# Editing a minibinder against a helix-turn-helix protein

The target is a helix-turn-helix DNA-binding domain protein, or one domain of it. Its binding site spans helices and loops, where a tryptophan and several leucines lie among serines and arginines.

Target sequence: MAEPRTLADVVERVVTLAHHDPDAAPVVSAAHGHKAPHILDGQPNTMIAGVLELGPALERGLSWNVAPASTLLRSLNHRWATPADVARAEWLDRVVEAEQSGATRLDAIRAAGEVPR

Starting binder, 77 residues: MKYVKEAIKKYEATSALQLAYALVEIKDSGELTKEERKELKKEVIEYFLENYGGLDPESYEANKEILYEAAEYLVKN

Backbone model:
Amino acid sequence: MAEPRTLADVVERVVTLAHHDPDAAPVVSAAHGHKAPHILDGQPNTMIAGVLELGPALERGLSWNVAPASTLLRSLNHRWATPADVARAEWLDRVVEAEQSGATRLDAIRAAGEVPR
Amino acid sequence: MKYVKEAIKKYEATSALQLAYALVEIKDSGELTKEERKELKKEVIEYFLENYGGLDPESYEANKEILYEAAEYLVKN
Repeated sequence: MAEPRTLADVVERVVTLAHHDPDAAPVVSAAHGHKAPHILDGQPNTMIAGVLELGPALERGLSWNVAPASTLLRSLNHRWATPADVARAEWLDRVVEAEQSGATRLDAIRAAGEVPR
Repeated sequence: MKYVKEAIKKYEATSALQLAYALVEIKDSGELTKEERKELKKEVIEYFLENYGGLDPESYEANKEILYEAAEYLVKN
């Protein structure tokens, strides 16, 4: 599992992934409260799971497999340095929320609003 | 804290999420006995209390939740 160097890098990688495969959508699961889990069948299902390179261990019934991006980011980097990082985490949370409801990648980043710098 | 320090070193766990992943792998690989995993759970909780007290409340709770859940997984049958 690799840790991205900055939240700005995470945002950039999510935007890149969404434009590369814009019509891809995660699988929504009744077993996960009708949300798309981050890892499904040992593979990344959400964009953030791929960008953060989350491992398959989340499928061991661990609650963070449906956690917001900010929860995952806080557990990988327990301090955020600037107000800009707060905006980035909030934007990523909106992306994950949209994906977890079944949105395509492009629709998810559009629903999240203006990409934070 | 023999077991938690070895886990951190072996798995290069520099964050709570990485440590949680290491704990799941330790359980699943069978590299430790049940009694050793009970001691590791105790050590993980002590490690959290010693190192995470300075965080803002949201970060404290997120890191606690992840590590305590992984610690419980260690001793799950």

The binder meets this site mainly through helices 2 and 4. Every structure and outcome here is a prediction, and none rests on measurement. Each design is built from and compared with the incumbent, the best design so far. Residues belong to the binder unless marked as the target's.

## Ala20→Tyr/Glu69→Asp/Tyr73→Phe

The binder with Ala20→Tyr/Glu69→Asp/Tyr73→Phe is a weaker predicted hit than the starting design. In helix 2, Tyr20 trades alanine's contact with target Trp64 for target Ala57 and a hydrogen bond to the target Gly61 backbone. In helix 4, Asp69 bonds to target Trp64 instead of Ser63, while Phe73 still rests against target Arg60. The lost serine bonds may contribute, but no edit is isolated.

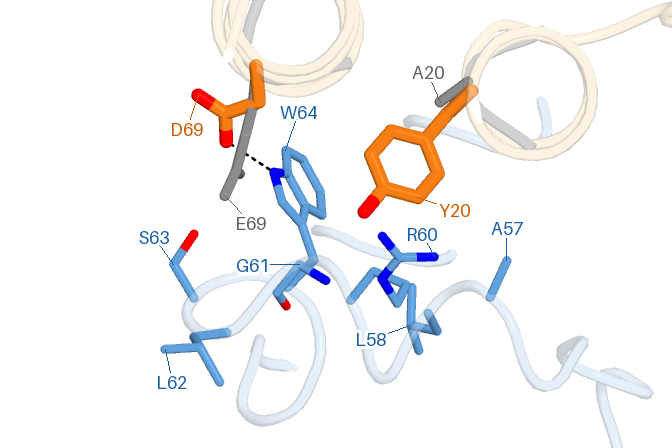
Glu69→Asp and Ala20→Tyr near target Ala57, Gly61, Ser63 and Trp64, with old side chains gray, new ones orange and target residues blue. The close-ups each come from a single predicted structure, whose polar contacts are dashed; the text goes by what most predictions agree on, which may be fewer bonds.

## Asn63→Gln

Asn63→Gln is predicted to leave binding about the same, and the incumbent stays. The longer amide in helix 4 keeps the hydrogen bond to the target Arg74 backbone and also reaches target Ser75, without evident benefit.

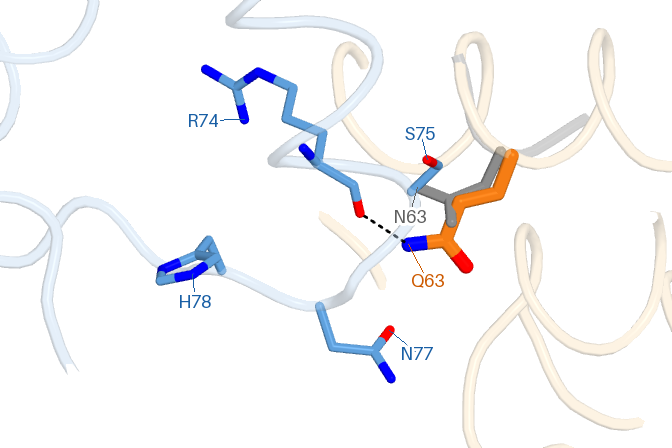
Asn63→Gln beside target Arg74, Ser75 and Asn77.

## Gln18→Leu/Tyr21→His/Asp56→Thr

The computed effect of Gln18→Leu/Tyr21→His/Asp56→Thr is a much weaker interaction. In the incumbent, Gln18 touches target Met1, and the loop residue Asp56 forms a salt bridge with target Arg74. Tyr21 covers target Met1, Ala57 and Leu58 and bonds to the target Gly55 backbone. The new design cannot be placed reliably, so which loss matters is unknown.

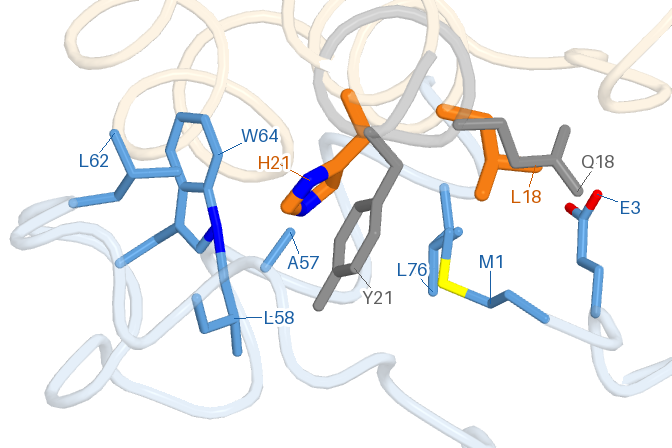
Tyr21→His and Gln18→Leu, overlaid on the earlier pose, near target Met1, Ala57 and Leu58.

## Ile66→Val

Ile66→Val is a predicted improvement and becomes the incumbent. This helix 4 position contacts target Trp64 and Ser75 both before and after, so the contacts do not explain the gain. One carbon fewer may let the helix settle more comfortably beside the indole ring.

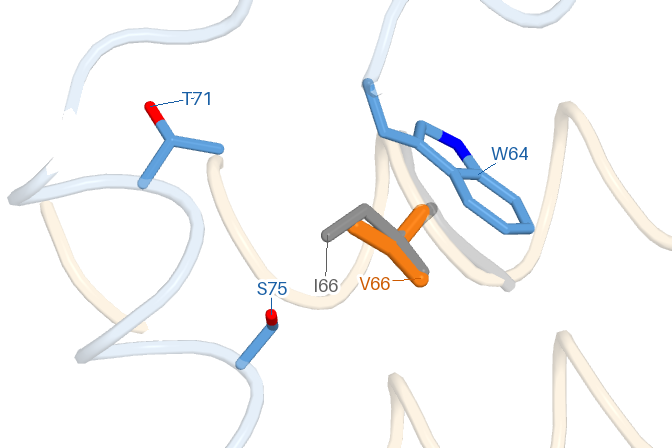
Ile66→Val beside target Trp64, Thr71 and Ser75.

## Glu65→Lys

With Glu65→Lys, the binder is a stronger predicted hit, and the edit is carried forward with Val66. This helix 4 residue exchanges a hydrogen bond to target Ser63 for packing against target Trp64. Lysine's long chain and positive charge plausibly suit the aromatic ring. The gain comes although Leu17, Ala20 and Ser59 lose interactions with target Met1, Trp64 and Arg74, respectively.

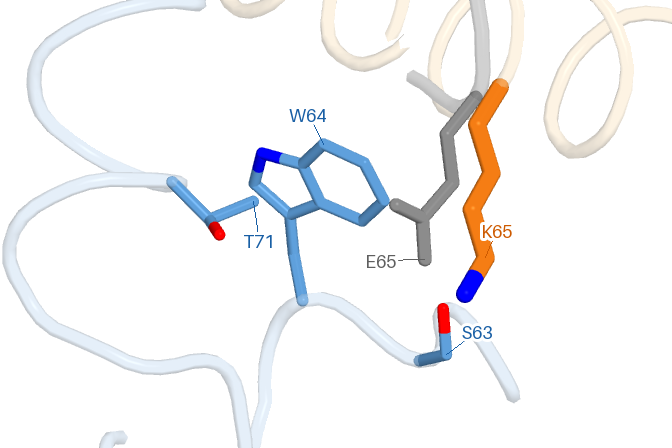
Glu65→Lys beside target Ser63, Trp64 and Thr71.

## Gly53→Ala/Lys65→Glu/Val66→Ile

Gly53→Ala/Lys65→Glu/Val66→Ile is predicted to weaken binding. Glu65 only grazes target Trp64, Ile66 regains target Ser75, and loop position 53 makes no lasting target contact either way. Undoing both accepted edits probably explains the decline, even though some earlier contacts return.

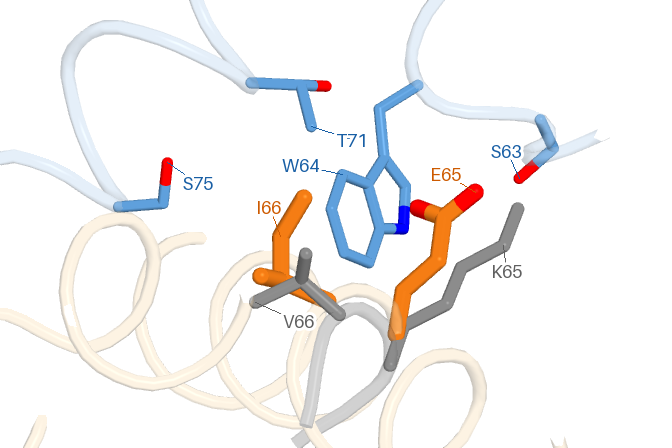
Val66→Ile and Lys65→Glu near target Ser63, Trp64 and Ser75.

## Glu69→Gln

The modelled effect of Glu69→Gln is a weaker interaction. Both residues hydrogen-bond to the side chain and backbone of target Ser63, although Gln18 now loses target Met1. A neutral amide may accept these bonds less strongly than a carboxylate does in this setting.

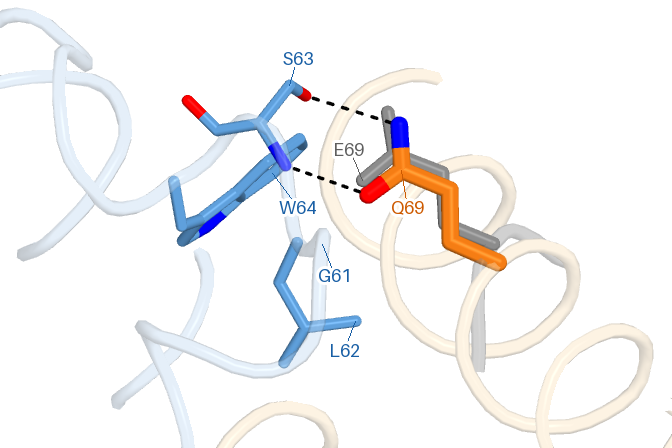
Glu69→Gln beside target Leu62, Ser63 and Trp64.

## Asn63→Ser

Asn63→Ser is a predicted regression from the incumbent. Asn63 by now only brushes target Arg74 and Ser75, and the shorter serine brushes just the arginine. Elsewhere, Ser15 gains target Asn77 and Asp56 pairs with target Arg74, so the contacts offer no clear explanation.

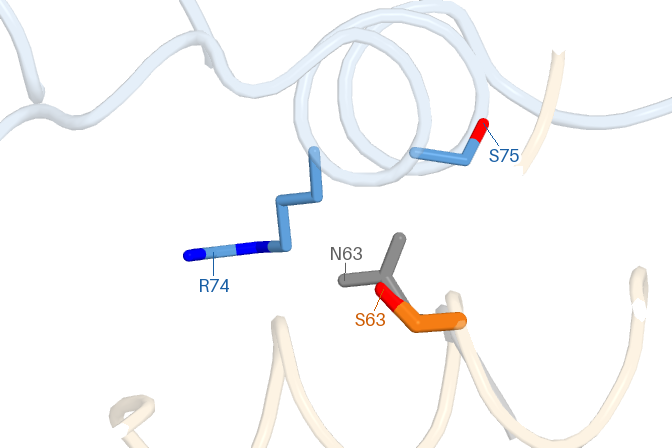
Asn63→Ser beside target Arg74 and Ser75.

## Tyr21→Ser/Ser59→Gln/Val66→Leu

The binder with Tyr21→Ser/Ser59→Gln/Val66→Leu is a far weaker predicted hit. Ser21 gives up the bond to target Gly55 and nearly all packing against target Ala57 and Leu58. In helix 4, Gln59 engages target Arg74 and Leu66 retains target Trp64. Uncovering the nonpolar patch is a likely cause, though the other edits may contribute.

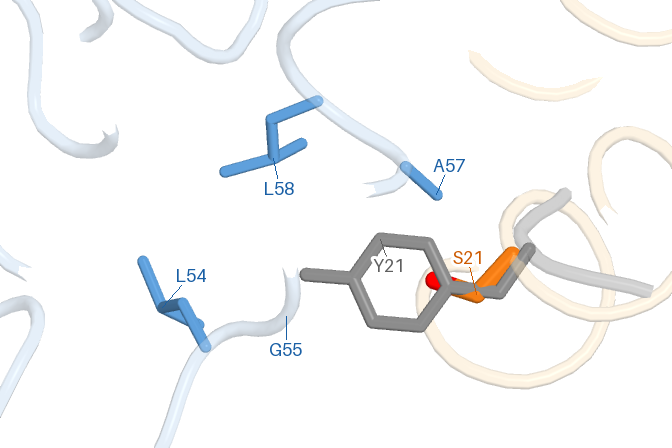
Tyr21→Ser facing target Gly55, Ala57 and Leu58.

## Tyr21→Trp/Asp56→Thr/Asn63→Gln

Tyr21→Trp/Asp56→Thr/Asn63→Gln is predicted to weaken binding greatly. Trp21 reaches target Leu54 and Trp64 but loses the bond to target Gly55. Thr56 remains marginal, and Gln63 bonds to target Arg74 and Asn77. Meanwhile, Glu58 loses its salt bridge to target Arg74 and Lys65 leaves target Trp64, perhaps because the bulkier ring shifts the interface.

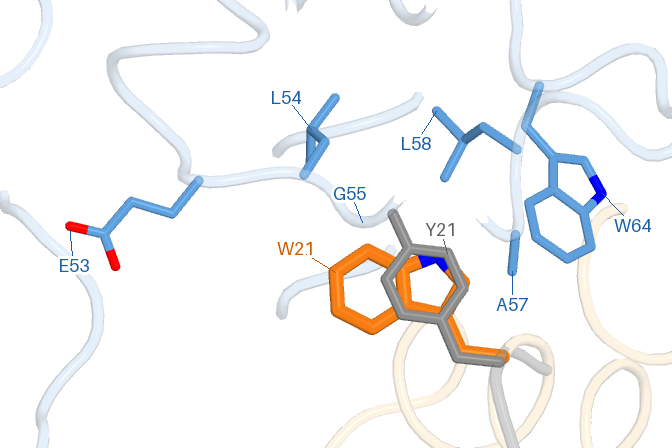
Tyr21→Trp among target Leu54, Gly55, Ala57, Leu58 and Trp64.

## Tyr73→Glu

The computed effect of Tyr73→Glu is a sharply weaker interaction. Tyrosine lies against target Arg60, whereas glutamate scarcely reaches it and forms no salt bridge. This arginine appears to favor a broad ring at position 73 over an opposite charge.

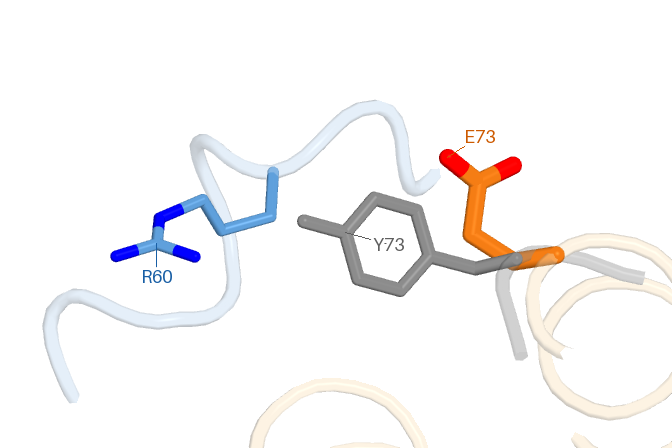
Tyr73→Glu beside target Arg60.

## Ala62→Glu

Ala62→Glu is a large predicted regression. Alanine in helix 4 lightly touches target Trp64, Thr71 and Arg74. Glutamate packs against the first two, hydrogen-bonds to the threonine and forms a salt bridge with the arginine. These added contacts do not explain the loss, which may reflect crowding or the cost of stripping water from a carboxylate.

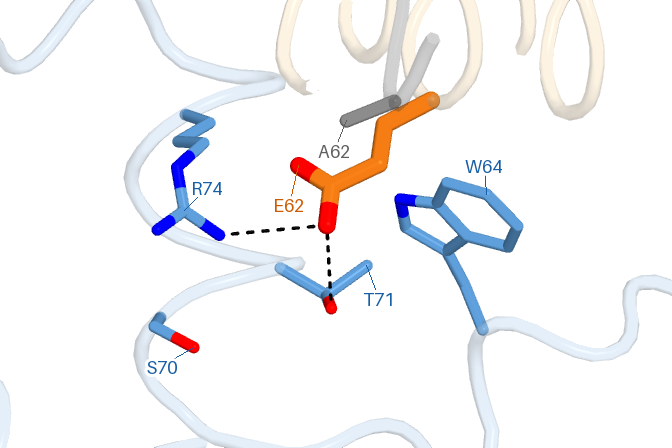
Ala62→Glu among target Trp64, Thr71 and Arg74.

## Asp28→Glu/Val44→Ala/Asn63→Ser

With Asp28→Glu/Val44→Ala/Asn63→Ser, the binder is a weaker predicted hit. Glu28 in helix 2 preserves the salt bridge to target Arg60, and position 44 in helix 3 stays off the interface. Ser63 makes only glancing contacts, and Lys65 loses target Trp64. Ser63 is unfavorable alone and may account for part of the decline.

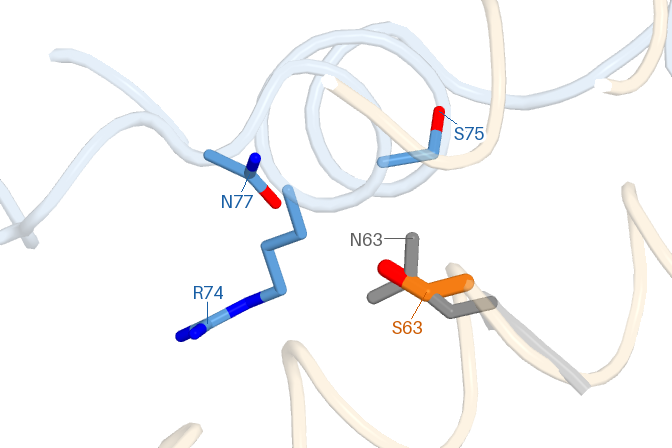
Asn63→Ser near target Arg74, Ser75 and Asn77.

## Glu69→Asp

Glu69→Asp is predicted to weaken binding severely. The charge and the hydrogen bonds to target Ser63 persist, but Leu17 in helix 2 loses target Trp64. The shorter side chain may reach the serine only at the expense of packing elsewhere.

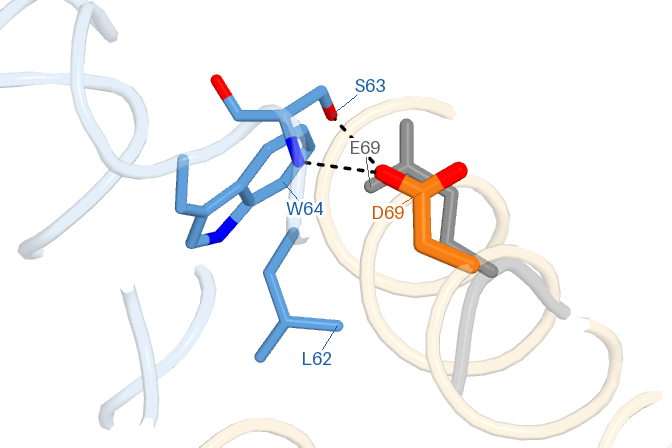
Glu69→Asp beside target Leu62, Ser63 and Trp64.

## Asp28→Lys

The modelled effect of Asp28→Lys is a weaker interaction. Simple packing replaces the salt bridge with target Arg60, bringing together two positive charges that probably repel.

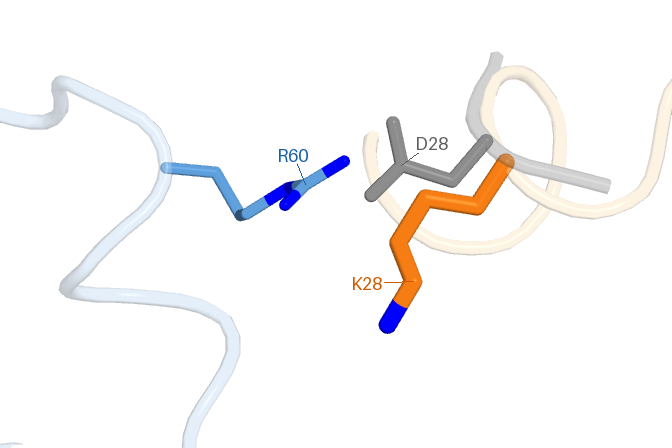
Asp28→Lys beside target Arg60.

## Leu17→Lys/Tyr21→Glu/Tyr73→Trp

Leu17→Lys/Tyr21→Glu/Tyr73→Trp is a steep predicted regression, with no dependable model of the complex. In the incumbent, Leu17 nestles against target Trp64, Ser75 and Leu76, Tyr21 covers target Ala57 and Leu58, and Tyr73 meets target Arg60. Placing charges on the largely nonpolar surfaces is probably costly, though the edits cannot be separated.

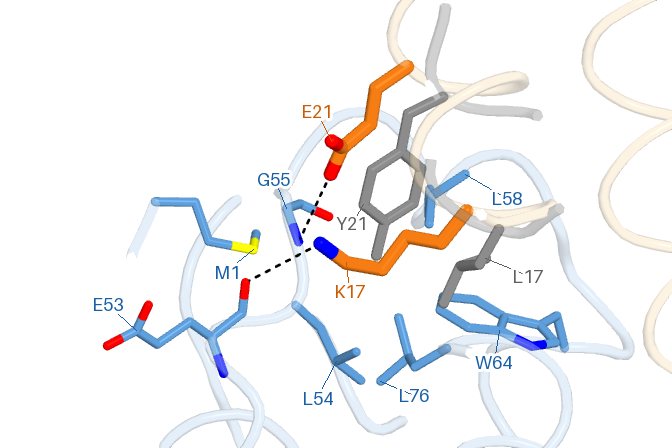
Leu17→Lys and Tyr21→Glu near target Leu58, Trp64 and Leu76.

## Tyr21→Met/Asp28→Ile/Glu69→Gln

The binder with Tyr21→Met/Asp28→Ile/Glu69→Gln is a stronger predicted hit and becomes the incumbent. Flexible Met21 forgoes the bond to target Gly55 but fits against target Met1, Ala57 and Leu58. Ile28 replaces the salt bridge to target Arg60 with packing, and Gln69 keeps the bonds to target Ser63. Val24 gains target Leu62, and Glu25 gains target Ala57. Because Gln69 alone is unfavorable, better packing along helix 2 is a plausible source of the gain, but no single edit can be credited.

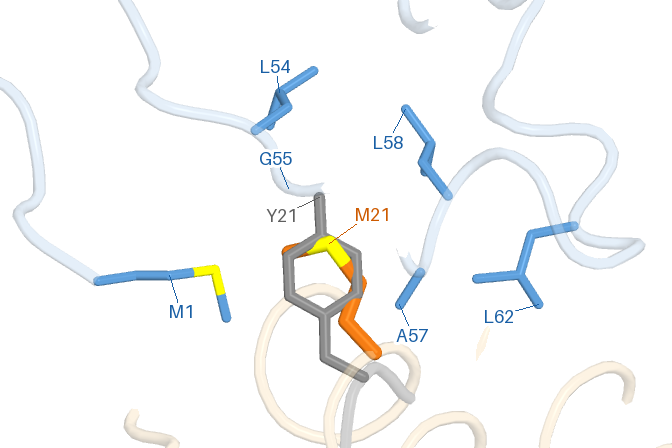
Tyr21→Met among target Met1, Ala57 and Leu58.

## The final design and what the target favors

The best design carries Tyr21→Met/Asp28→Ile/Glu65→Lys/Ile66→Val/Glu69→Gln. It is predicted to bind far better than the start, and its interface is modelled with confidence.

Final sequence: MKYVKEAIKKYEATSALQLAMALVEIKISGELTKEERKELKKEVIEYFLENYGGLDPESYEANKKVLYQAAEYLVKN

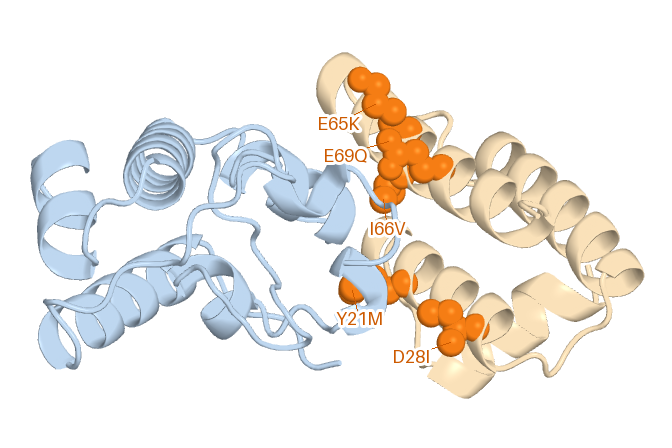
The final complex, with the target pale blue, the binder pale orange and side chains that differ from the start as orange spheres.

The predictions favor a largely nonpolar face on helix 2. Leu17 sits against target Trp64 and Leu76, Met21 against target Ala57 and Leu58, and Val24 and Ile28 against target Arg60. Backbone hydrogen bonds join Ala16 and Leu17 to target Ser75.

On helix 4, they favor lysine at 65 and compact valine at 66 beside target Trp64, small alanine at 62, and an aromatic ring at 73 against target Arg60. Glu58 pairs with target Arg74, and an amide suits position 63. Position 69 calls for a hydrogen-bonding side chain long enough to reach target Ser63 comfortably: glutamate is preferred in direct comparison, and glutamine is tolerated in the final combination.

Single edits argue against Lys28, Glu62, Ser63, Asp69 and Glu73. Combined edits cast less certain doubt on lysine at 17 and on histidine, serine, tryptophan or glutamate at 21. Across this site, the predictions appear to reward side-chain fit more than additional hydrogen bonds or salt bridges.